The target is a bacterial response regulator receiver domain-containing protein.

Target sequence: MESLTILVVDDDPVIRRLLQQRLKNEHYSVMVANDGYQAERLLKKQHFDVVLTDLVMPGDIGGIEVLEITKELSPDTEVVLITAHSSVDTAVAAMKKGAADYLEKPINFDELFLRMDKIANLKSILKSAKDIGQAMSITEAEAASTIQNLEMTVAKLQTRLDEVETALRDRTKAEDERIANAIDILTGE

Starting minibinder sequence: SREEEARRLAERYQILMARLVRVMEEAQRRYAAGELTMETIFEALQRMYSYVRQARETLRQLRAA

Predicted complex (target, then binder):
């Protein structure tokens, strides 16, 4: 599995260094930005899988603006907001704008790593789906094999879709639990 | 050609699978924000079932050719 590339945006140098160190120890590729302007420049220069951004930063480009810029430039990039407890309402509004999640300060690193693992699993699933599509774009010499492999893929897909629908319709569980179980089926958890 | 039709099926699989995963991820985010919608998930699921039906028919035709 390729390592996720993460951009950390926080105006507090202590938090920025702590996040960079802890994420690098988990084998992520990490770049840092000290404000929204530096974050915007980096986002325009290269691709990131995840942006971790402080919600409240000085200047015209805070965490919400970083989220908006990120989604405009790269819709596949996931944004996680880091927020003080007094900013939860703003973080909830940001979830409506497409943030993947939020975390409250002080940062619980066990919680952060669980959320990073969830994002990595999603990215792995999307990559696997893309790789299947690319593998099926092979030469005419392999067309018969491609048709057979696609038949197997479709049969497996039917089975997995039936499992997902069963999980979504399980009336013994609340709707949020049904969704979590369905996602676990798709991610192999 | 058979190869072209197989490629289109593979491309559609990729698109629909990515959409289903994205829709479920979005539903998780909306639930955390106090907005839960199952409708979008079931719509994406129905598109996957429709893909399965169409793929089986196309593959049957490709074998018969």
């Amino acid at each position: 599995m390729e390592s996720l590339t993460i951009l950390v945006v926080d105006d507090d140098p202590v938090i920025r260094r702590l996040l960079q160190q802890r994420l690098k120890n988990e084998h992520y590729s990490v770049m840092v930005a000290n404000d929204g302007y530096q974050a915007e420049r980096l986002l325009k220069k290269q691709h990131f899988d995840v942006v971790l951004t402080d919600l409240v930063m000085p200047g015209d480009i805070g965490g919400i603006e970083v989220l908006e810029i990120t989604k405009e430039l790269s819709p596949d990039t996931e944004v996680v907001l880091i927020t003080a407890h007094s900013s939860v309402d703003t973080a909830v509004a940001a979830m409506k704008k497409g943030a993947a999640d939020y975390l409250e300060k002080p940062i619980n690193f066990d919680e952060l790593f669980l959320r990073m693992d969830k994002i990595a699993n999603l990215k792995s699933i999307l990559k696997s789906a893309k790789d299947i599509g690319q593998a099926m774009s092979i030469t005419e010499a392999e067309a018969a094999s491609t048709i057979q492999n696609l038949e197997m893929t479709v049969a497996k897909l039917q089975t997995r879709l039936d499992e997902v629908e069963t999980a979504l319709r399980d009336r013994t569980k609340a709707e949020d639990e049904r969704i979590a179980n369905a996602i676990d089926i798709l991610t192999g958890e | 050609s058979r190869e072209e039709e197989a490629r289109r099926l593979a491309e559609r699989y990729q698109i629909l699978m990515a959409r289903l995963v994205r829709v479920m991820e979005e539903a998780q985010r909306r639930y955390a924000a106090g907005e839960l919608t199952m409708e979008t998930i079931f719509e994406a699921l129905q598109r996957m079932y429709s893909y399965v039906r169409q793929a089986r028919e196309t593959l049957r035709q490709l074998r018969a050719a």

Every structure and binding outcome described here comes from computation, and none has been measured.

## Variant 1: positions 28 and 29

With Q28->F and R29->M in the binder's first helix, predicted affinity falls sharply. In the starting design, Q28 rests against the target's I183, while R29 only grazes target M95 and A100. A phenylalanine beside an isoleucine looks reasonable, but the ring is bulkier and stiffer than glutamine, and the second mutation removes a positive charge. The variant cannot be placed reliably on the target, so there are no new contacts to inspect, and either mutation could be responsible. The starting design remains the incumbent.

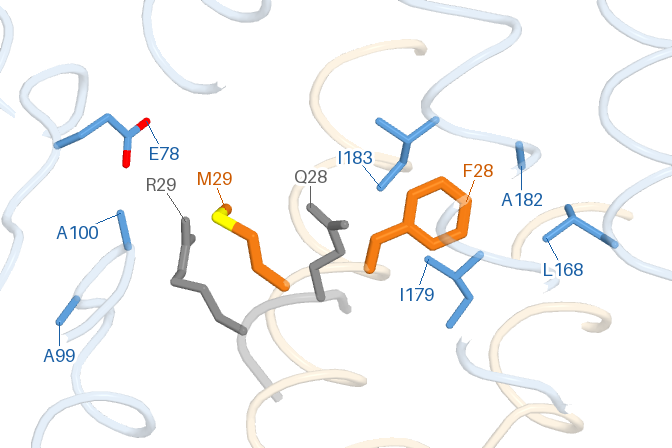
Q28->F and R29->M near target E78, A100 and I183, with old side chains in gray, new ones in orange and target residues in blue. Only one of the repeated predictions is pictured each time, with dashes for its possible hydrogen bonds; the text follows the consensus of the predictions, so the two can differ.

## Variant 2: position 20

The binder mutation L20->D lowers predicted affinity. L20, in the first helix, lies against the target's L186, whereas the aspartate finds no lasting partner. The binder settles differently: its Y31 gains a hydrogen bond to target E175, but its M24 loses target A182. A short, charged side chain is probably a poor substitute in a leucine-to-leucine contact, and L20 stays.

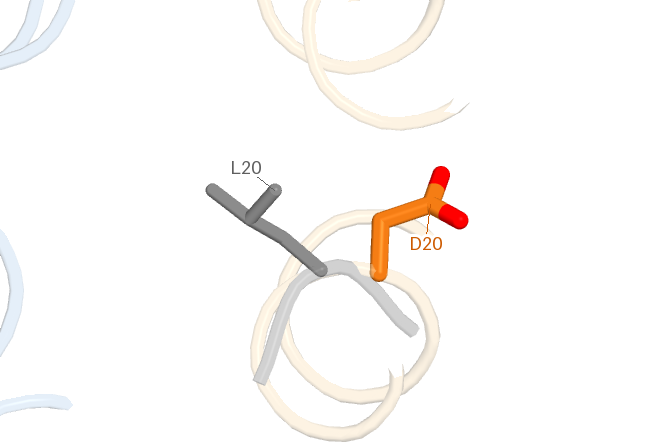
L20->D, with no target residue near enough to be drawn.

## Variant 3: positions 35 and 36

E35->I and L36->E go into the loop between the binder's helices, and predicted affinity falls. Position 35 has no persistent contact with the target as either residue. L36 leans on the target's E175, and that contact disappears with glutamate as the binder moves. Setting one acid near another may be unfavorable, though the paired change cannot establish that. Neither mutation is kept.

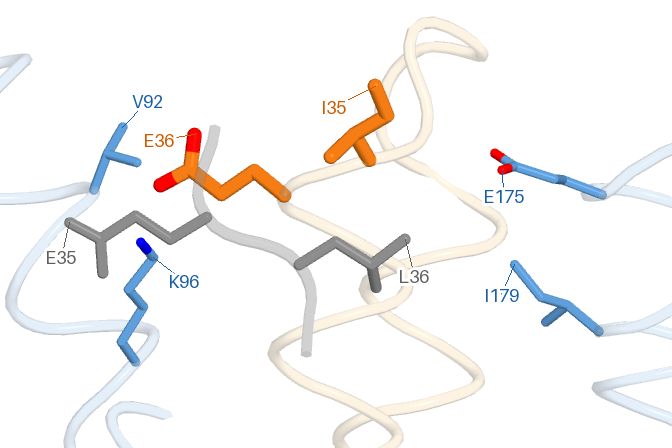
E35->I and L36->E with target V92, K96, E175 and I179.

## Variant 4: positions 6 and 14

Combining A6->R with Q14->E in the binder's first helix brings a large fall in predicted affinity. A6 only brushes target T146, I147 and L150, while Q14 sits against target A129 and K130. One might expect a glutamate to suit the neighboring lysine, but burying a charge against the alanine could be costly, and arginine needs far more room than A6 does. No dependable complex emerges to distinguish these possibilities, and the incumbent stands.

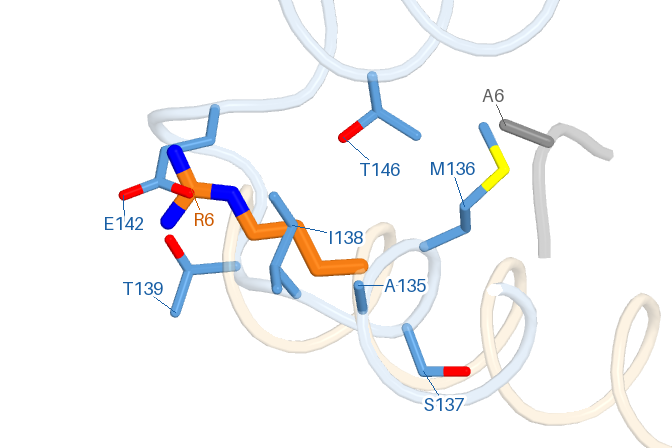
A6->R beside target M136, T139, E142 and T146.

## Variant 5: position 48

When the binder's second helix takes M48->K, predicted affinity falls steeply. M48 lies across the target's L157 and L161. Lysine is similarly long and flexible, but it ends in a charge that leucines cannot compensate. That is the likely reason the model no longer finds a convincing bound arrangement. The methionine is retained.

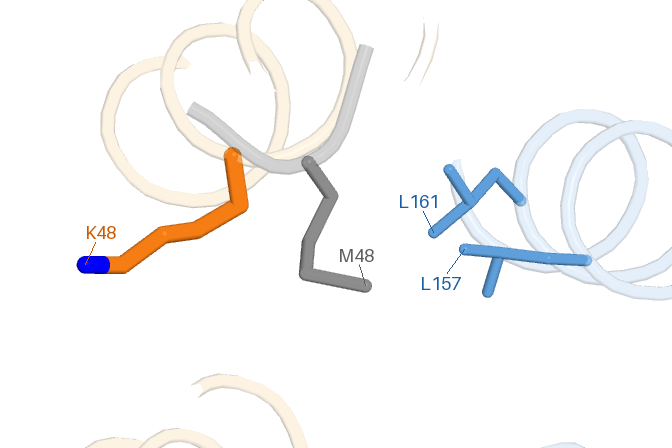
M48->K next to target L157 and L161.

## Variant 6: position 49

Y49->H, one residue along the binder, makes predicted affinity fall a long way. The tyrosine lies against target L161 and hydrogen-bonds to that residue's backbone, as well as to target D162 and E165. Histidine is also aromatic and can form hydrogen bonds, but it is shorter and offers less nonpolar surface. The variant's placement is uncertain, which suggests that the site depends on tyrosine's particular reach. The incumbent keeps Y49.

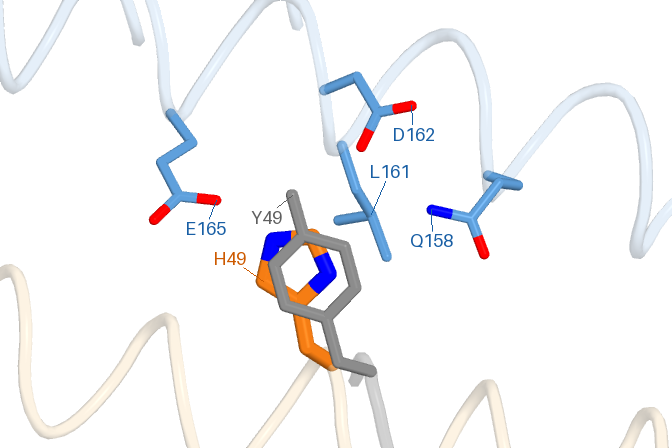
Y49->H among target Q158, L161, D162 and E165.

## Variant 7: positions 27 and 59

For the binder pair A27->N and L59->E, predicted affinity falls. Position 27, in the first helix, just skims target I179 both before and after. L59, in the second helix, meets target I147, L150 and E151. The glutamate keeps L150 and E151 but loses I147, and it brings a negative charge close to that of E151. The visible penalties are therefore mainly at position 59, although a contribution from N27 cannot be excluded. Both mutations are dropped.

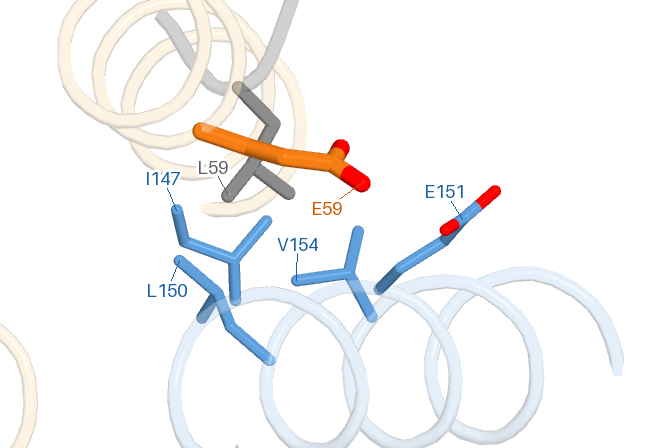
L59->E with target I147, L150, E151 and V154.

## Variant 8: position 59

The conservative binder mutation L59->I also makes predicted affinity fall. Isoleucine holds on to target L150 and E151 but exchanges I147 for V154. As the binder readjusts, its L62 also loses target I147, and its M48 loses target L157. Both replacements at position 59 give up I147, so leucine's shape seems to matter as well as its hydrophobicity. L59 remains.

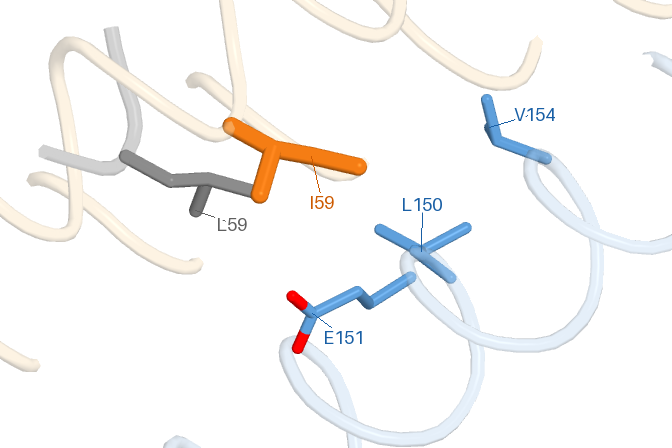
L59->I against target L150, E151 and V154.

## Variant 9: positions 45 and 49

Together, L45->M and Y49->K in the binder's second helix produce a severe fall in predicted affinity. L45 nestles against target L161 and E165, adjoining the tyrosine's hydrogen-bond network. Lysine might in principle pair with target D162 or E165, yet the variant has no trustworthy docked position. Loss of the tyrosine is a plausible cause, given the histidine result, but the methionine's share is unknown. The incumbent is unchanged.

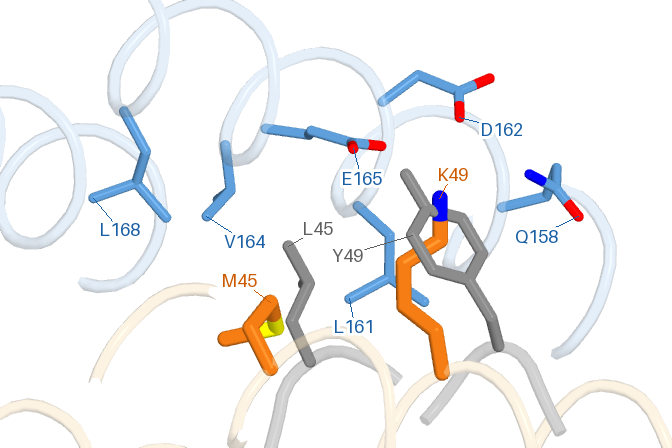
L45->M and Y49->K near target L161, D162, V164 and E165.

## Variant 10: position 35

On its own, E35->V in the binder's loop lowers predicted affinity. Neither glutamate nor valine engages the target consistently, so direct contacts do not explain the result, although the binder does move. Valine and the isoleucine tried earlier both branch close to the backbone and both remove a charge, so an indirect effect on the loop is conceivable. E35 is kept.

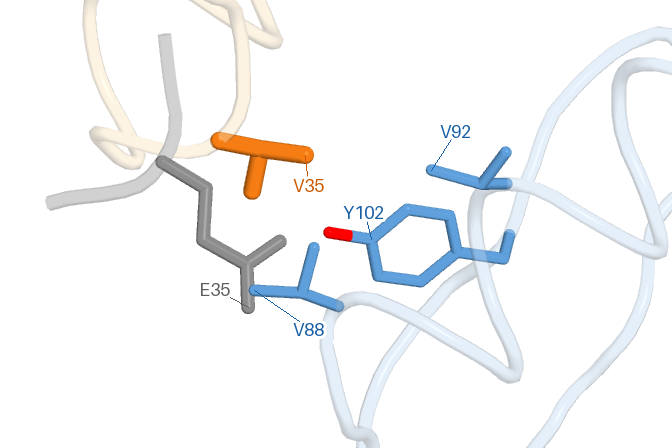
E35->V with target V88, V92 and Y102.

## Variant 11: position 55

A55->V enlarges a side chain in the binder's second helix, and predicted affinity falls heavily. The alanine sits directly against the target's V154. Valine could add hydrophobic contact if there were room, but the complex can no longer be modelled with confidence. I infer that the helices approach too closely here for the extra bulk. The incumbent retains its alanine.

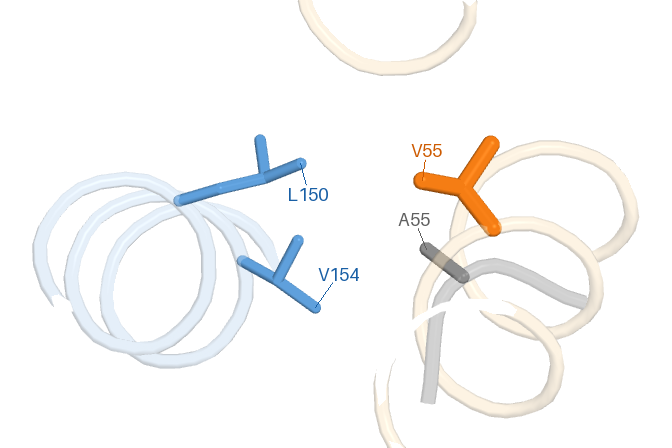
A55->V facing target L150 and V154.

## Variant 12: positions 10 and 42

With the binder carrying A10->I and F42->L, the fall in predicted affinity is large. A10, in the first helix, touches target M136, and F42, in the second, covers target L168 and R169. Both positions stay hydrophobic, but one grows and the other shrinks. Crowding at the first or lost coverage at the second could explain why no well-defined complex results. Neither mutation goes forward.

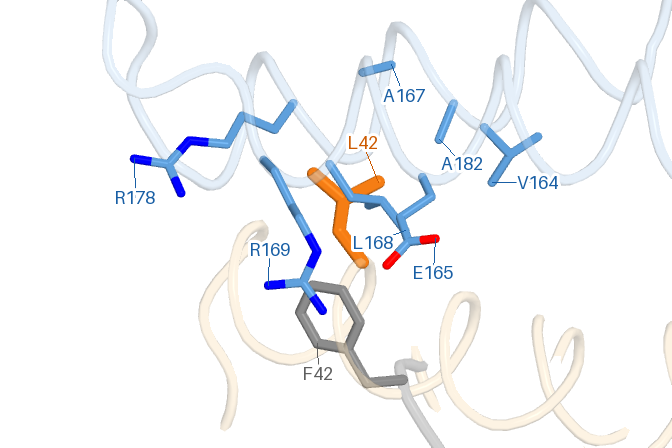
F42->L near target E165, L168 and R169.

## Variant 13: position 38

After M38->F, near the start of the binder's second helix, predicted affinity rises. The methionine contacts target L168, E175 and I179, and phenylalanine keeps these while also reaching R178. A broad, rigid ring probably suits a patch formed by hydrophobic residues and the aliphatic stems of charged ones.

The binder also reseats along its length. Its A10 picks up target I132, and its Y13 trades target T153 and L157 for L150 and V154. Binder E3 no longer sits near the like charge of target E140, but that also happens in several variants that fare worse, so it is a weak explanation by itself. The F38 variant becomes the incumbent.

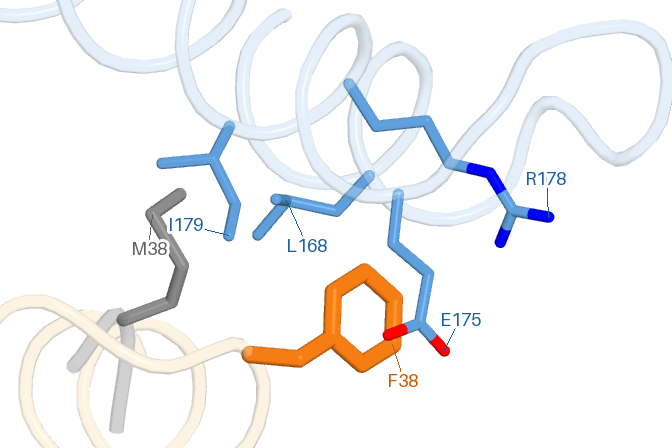
M38->F among target L168, E175, R178 and I179.

## Variant 14: position 49

Made alone in the new incumbent, Y49->K causes predicted affinity to fall drastically. Here the binder's tyrosine lies along target Q158 and L161, with its hydrogen bonds to the L161 backbone, D162 and E165 intact. With lysine, no credible binding arrangement is found. This variant shows that the mutation is damaging without L45->M. Evidently a flexible positive charge does not replace a ring that both fills the site and positions a hydroxyl, and Y49 stays.

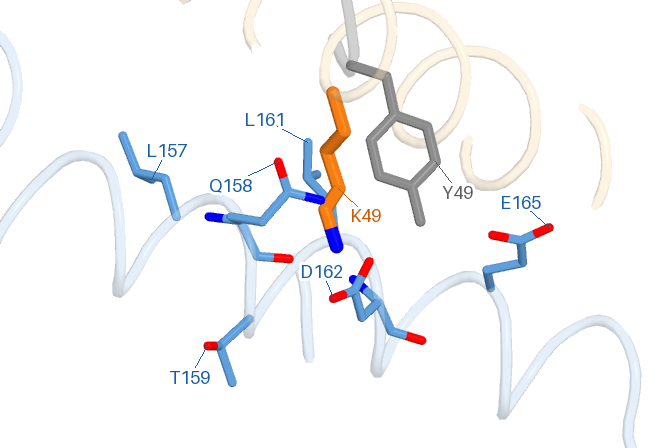
Y49->K beside target Q158, L161, D162 and E165.

## Variant 15: position 29

R29->V in the binder's first helix leads to a deep fall in predicted affinity. In the incumbent, the arginine lies against target M95, G98 and A99, a firmer engagement than in the starting design. Valine is probably too short to reach them and is less favorable in a helix, and the variant's position on the target is unresolved. The earlier methionine variant also lacked this arginine, so the charged head may matter too, though no salt bridge is seen. R29 is retained.

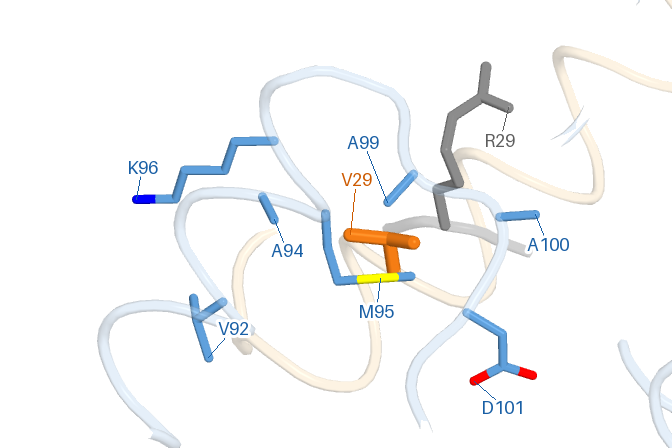
R29->V near target M95, K96, A99 and D101.

## Variant 16: positions 6 and 21

A6->R and V21->M enter the binder's first helix together, and predicted affinity rises. A6 makes only glancing contact with target M136, whereas arginine lies along it and forms a salt bridge with target E140. V21 touches target I125 and L126, and methionine keeps only L126. The arginine offers the more obvious explanation, since its stem and its charge each find a suitable partner, but neither mutation is tested alone.

A6->R was also part of a steep loss when paired with Q14->E. That casts suspicion on E14, although the earlier variant lacked F38 and M21 as well. Both new mutations pass into the incumbent.

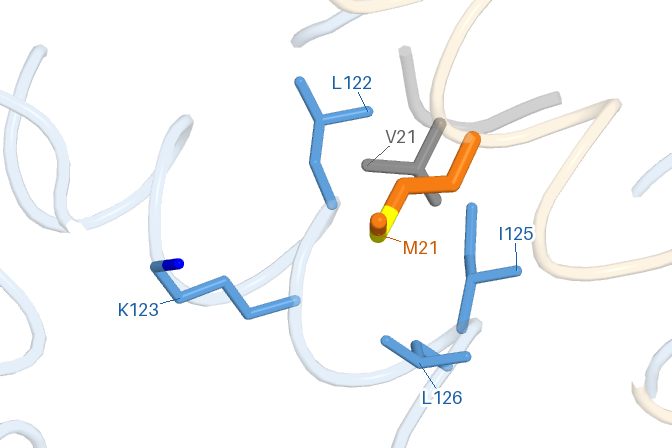
V21->M with target L122, K123, I125 and L126.

## Variant 17: position 55

With A55->E in the binder, predicted affinity falls a great deal. The incumbent's alanine is only lightly in touch with target V154, yet the glutamate variant yields no reliable complex. Glutamate adds both bulk and charge beside a hydrophobic residue. Since the uncharged valine also did badly, limited space is the simplest inference that covers both. A55 is kept.

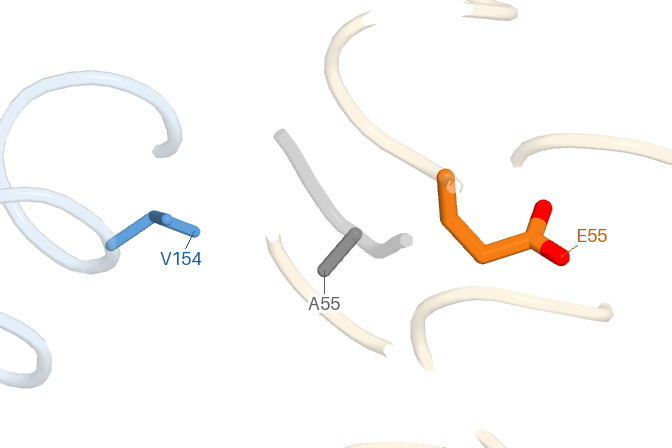
A55->E opposite target V154.

## What the target wants

The best design is variant 16, which carries A6->R, V21->M and M38->F. Its predicted affinity is far above that of the starting design, and its interface is modelled with confidence.

Final minibinder sequence: SREEERRRLAERYQILMARLMRVMEEAQRRYAAGELTFETIFEALQRMYSYVRQARETLRQLRAA

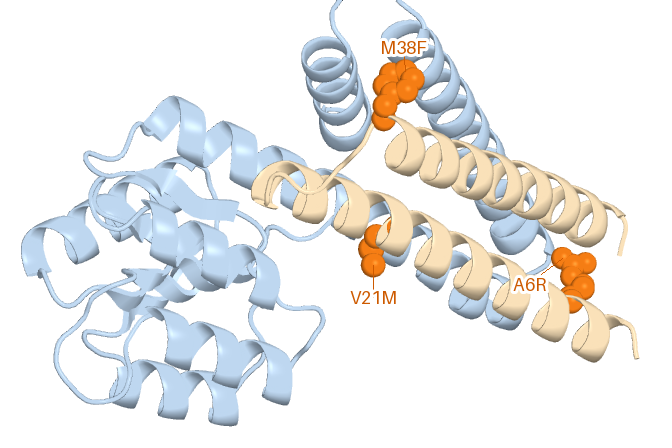
The final complex, with the target in pale blue, the binder in pale orange and the side chains that differ from the start as orange spheres.

The predictions favor a long, mostly hydrophobic face spread over both binder helices. In the first, Y13, M17, M21 and M24 cover target residues including L122, I125, L126, A129 and L150. In the second, they favor phenylalanine at 38 against the target's L168, E175, R178 and I179, nonpolar M48 against target L161, and leucine at 59 beside target L150. Binder F42 and L45 extend this face, though each was changed only as part of a pair.

Polar groups are favored where they have specific partners. Binder Y49 is the clearest case, combining ring contact with hydrogen bonds to the target's L161 backbone, D162 and E165. Toward the ends of the binder, R6 and R63 form salt bridges with target E140 and E151, and Q14 hydrogen-bonds to the backbone of target A129. The long R29 is also worth preserving near target G98.

The predictions argue against charges at binder positions 20 and 48, against replacing Y49 with histidine or lysine, and against enlarging A55. They also discourage branched hydrophobic residues at loop position 35. Even a side chain with little or no target contact may be best left as it is.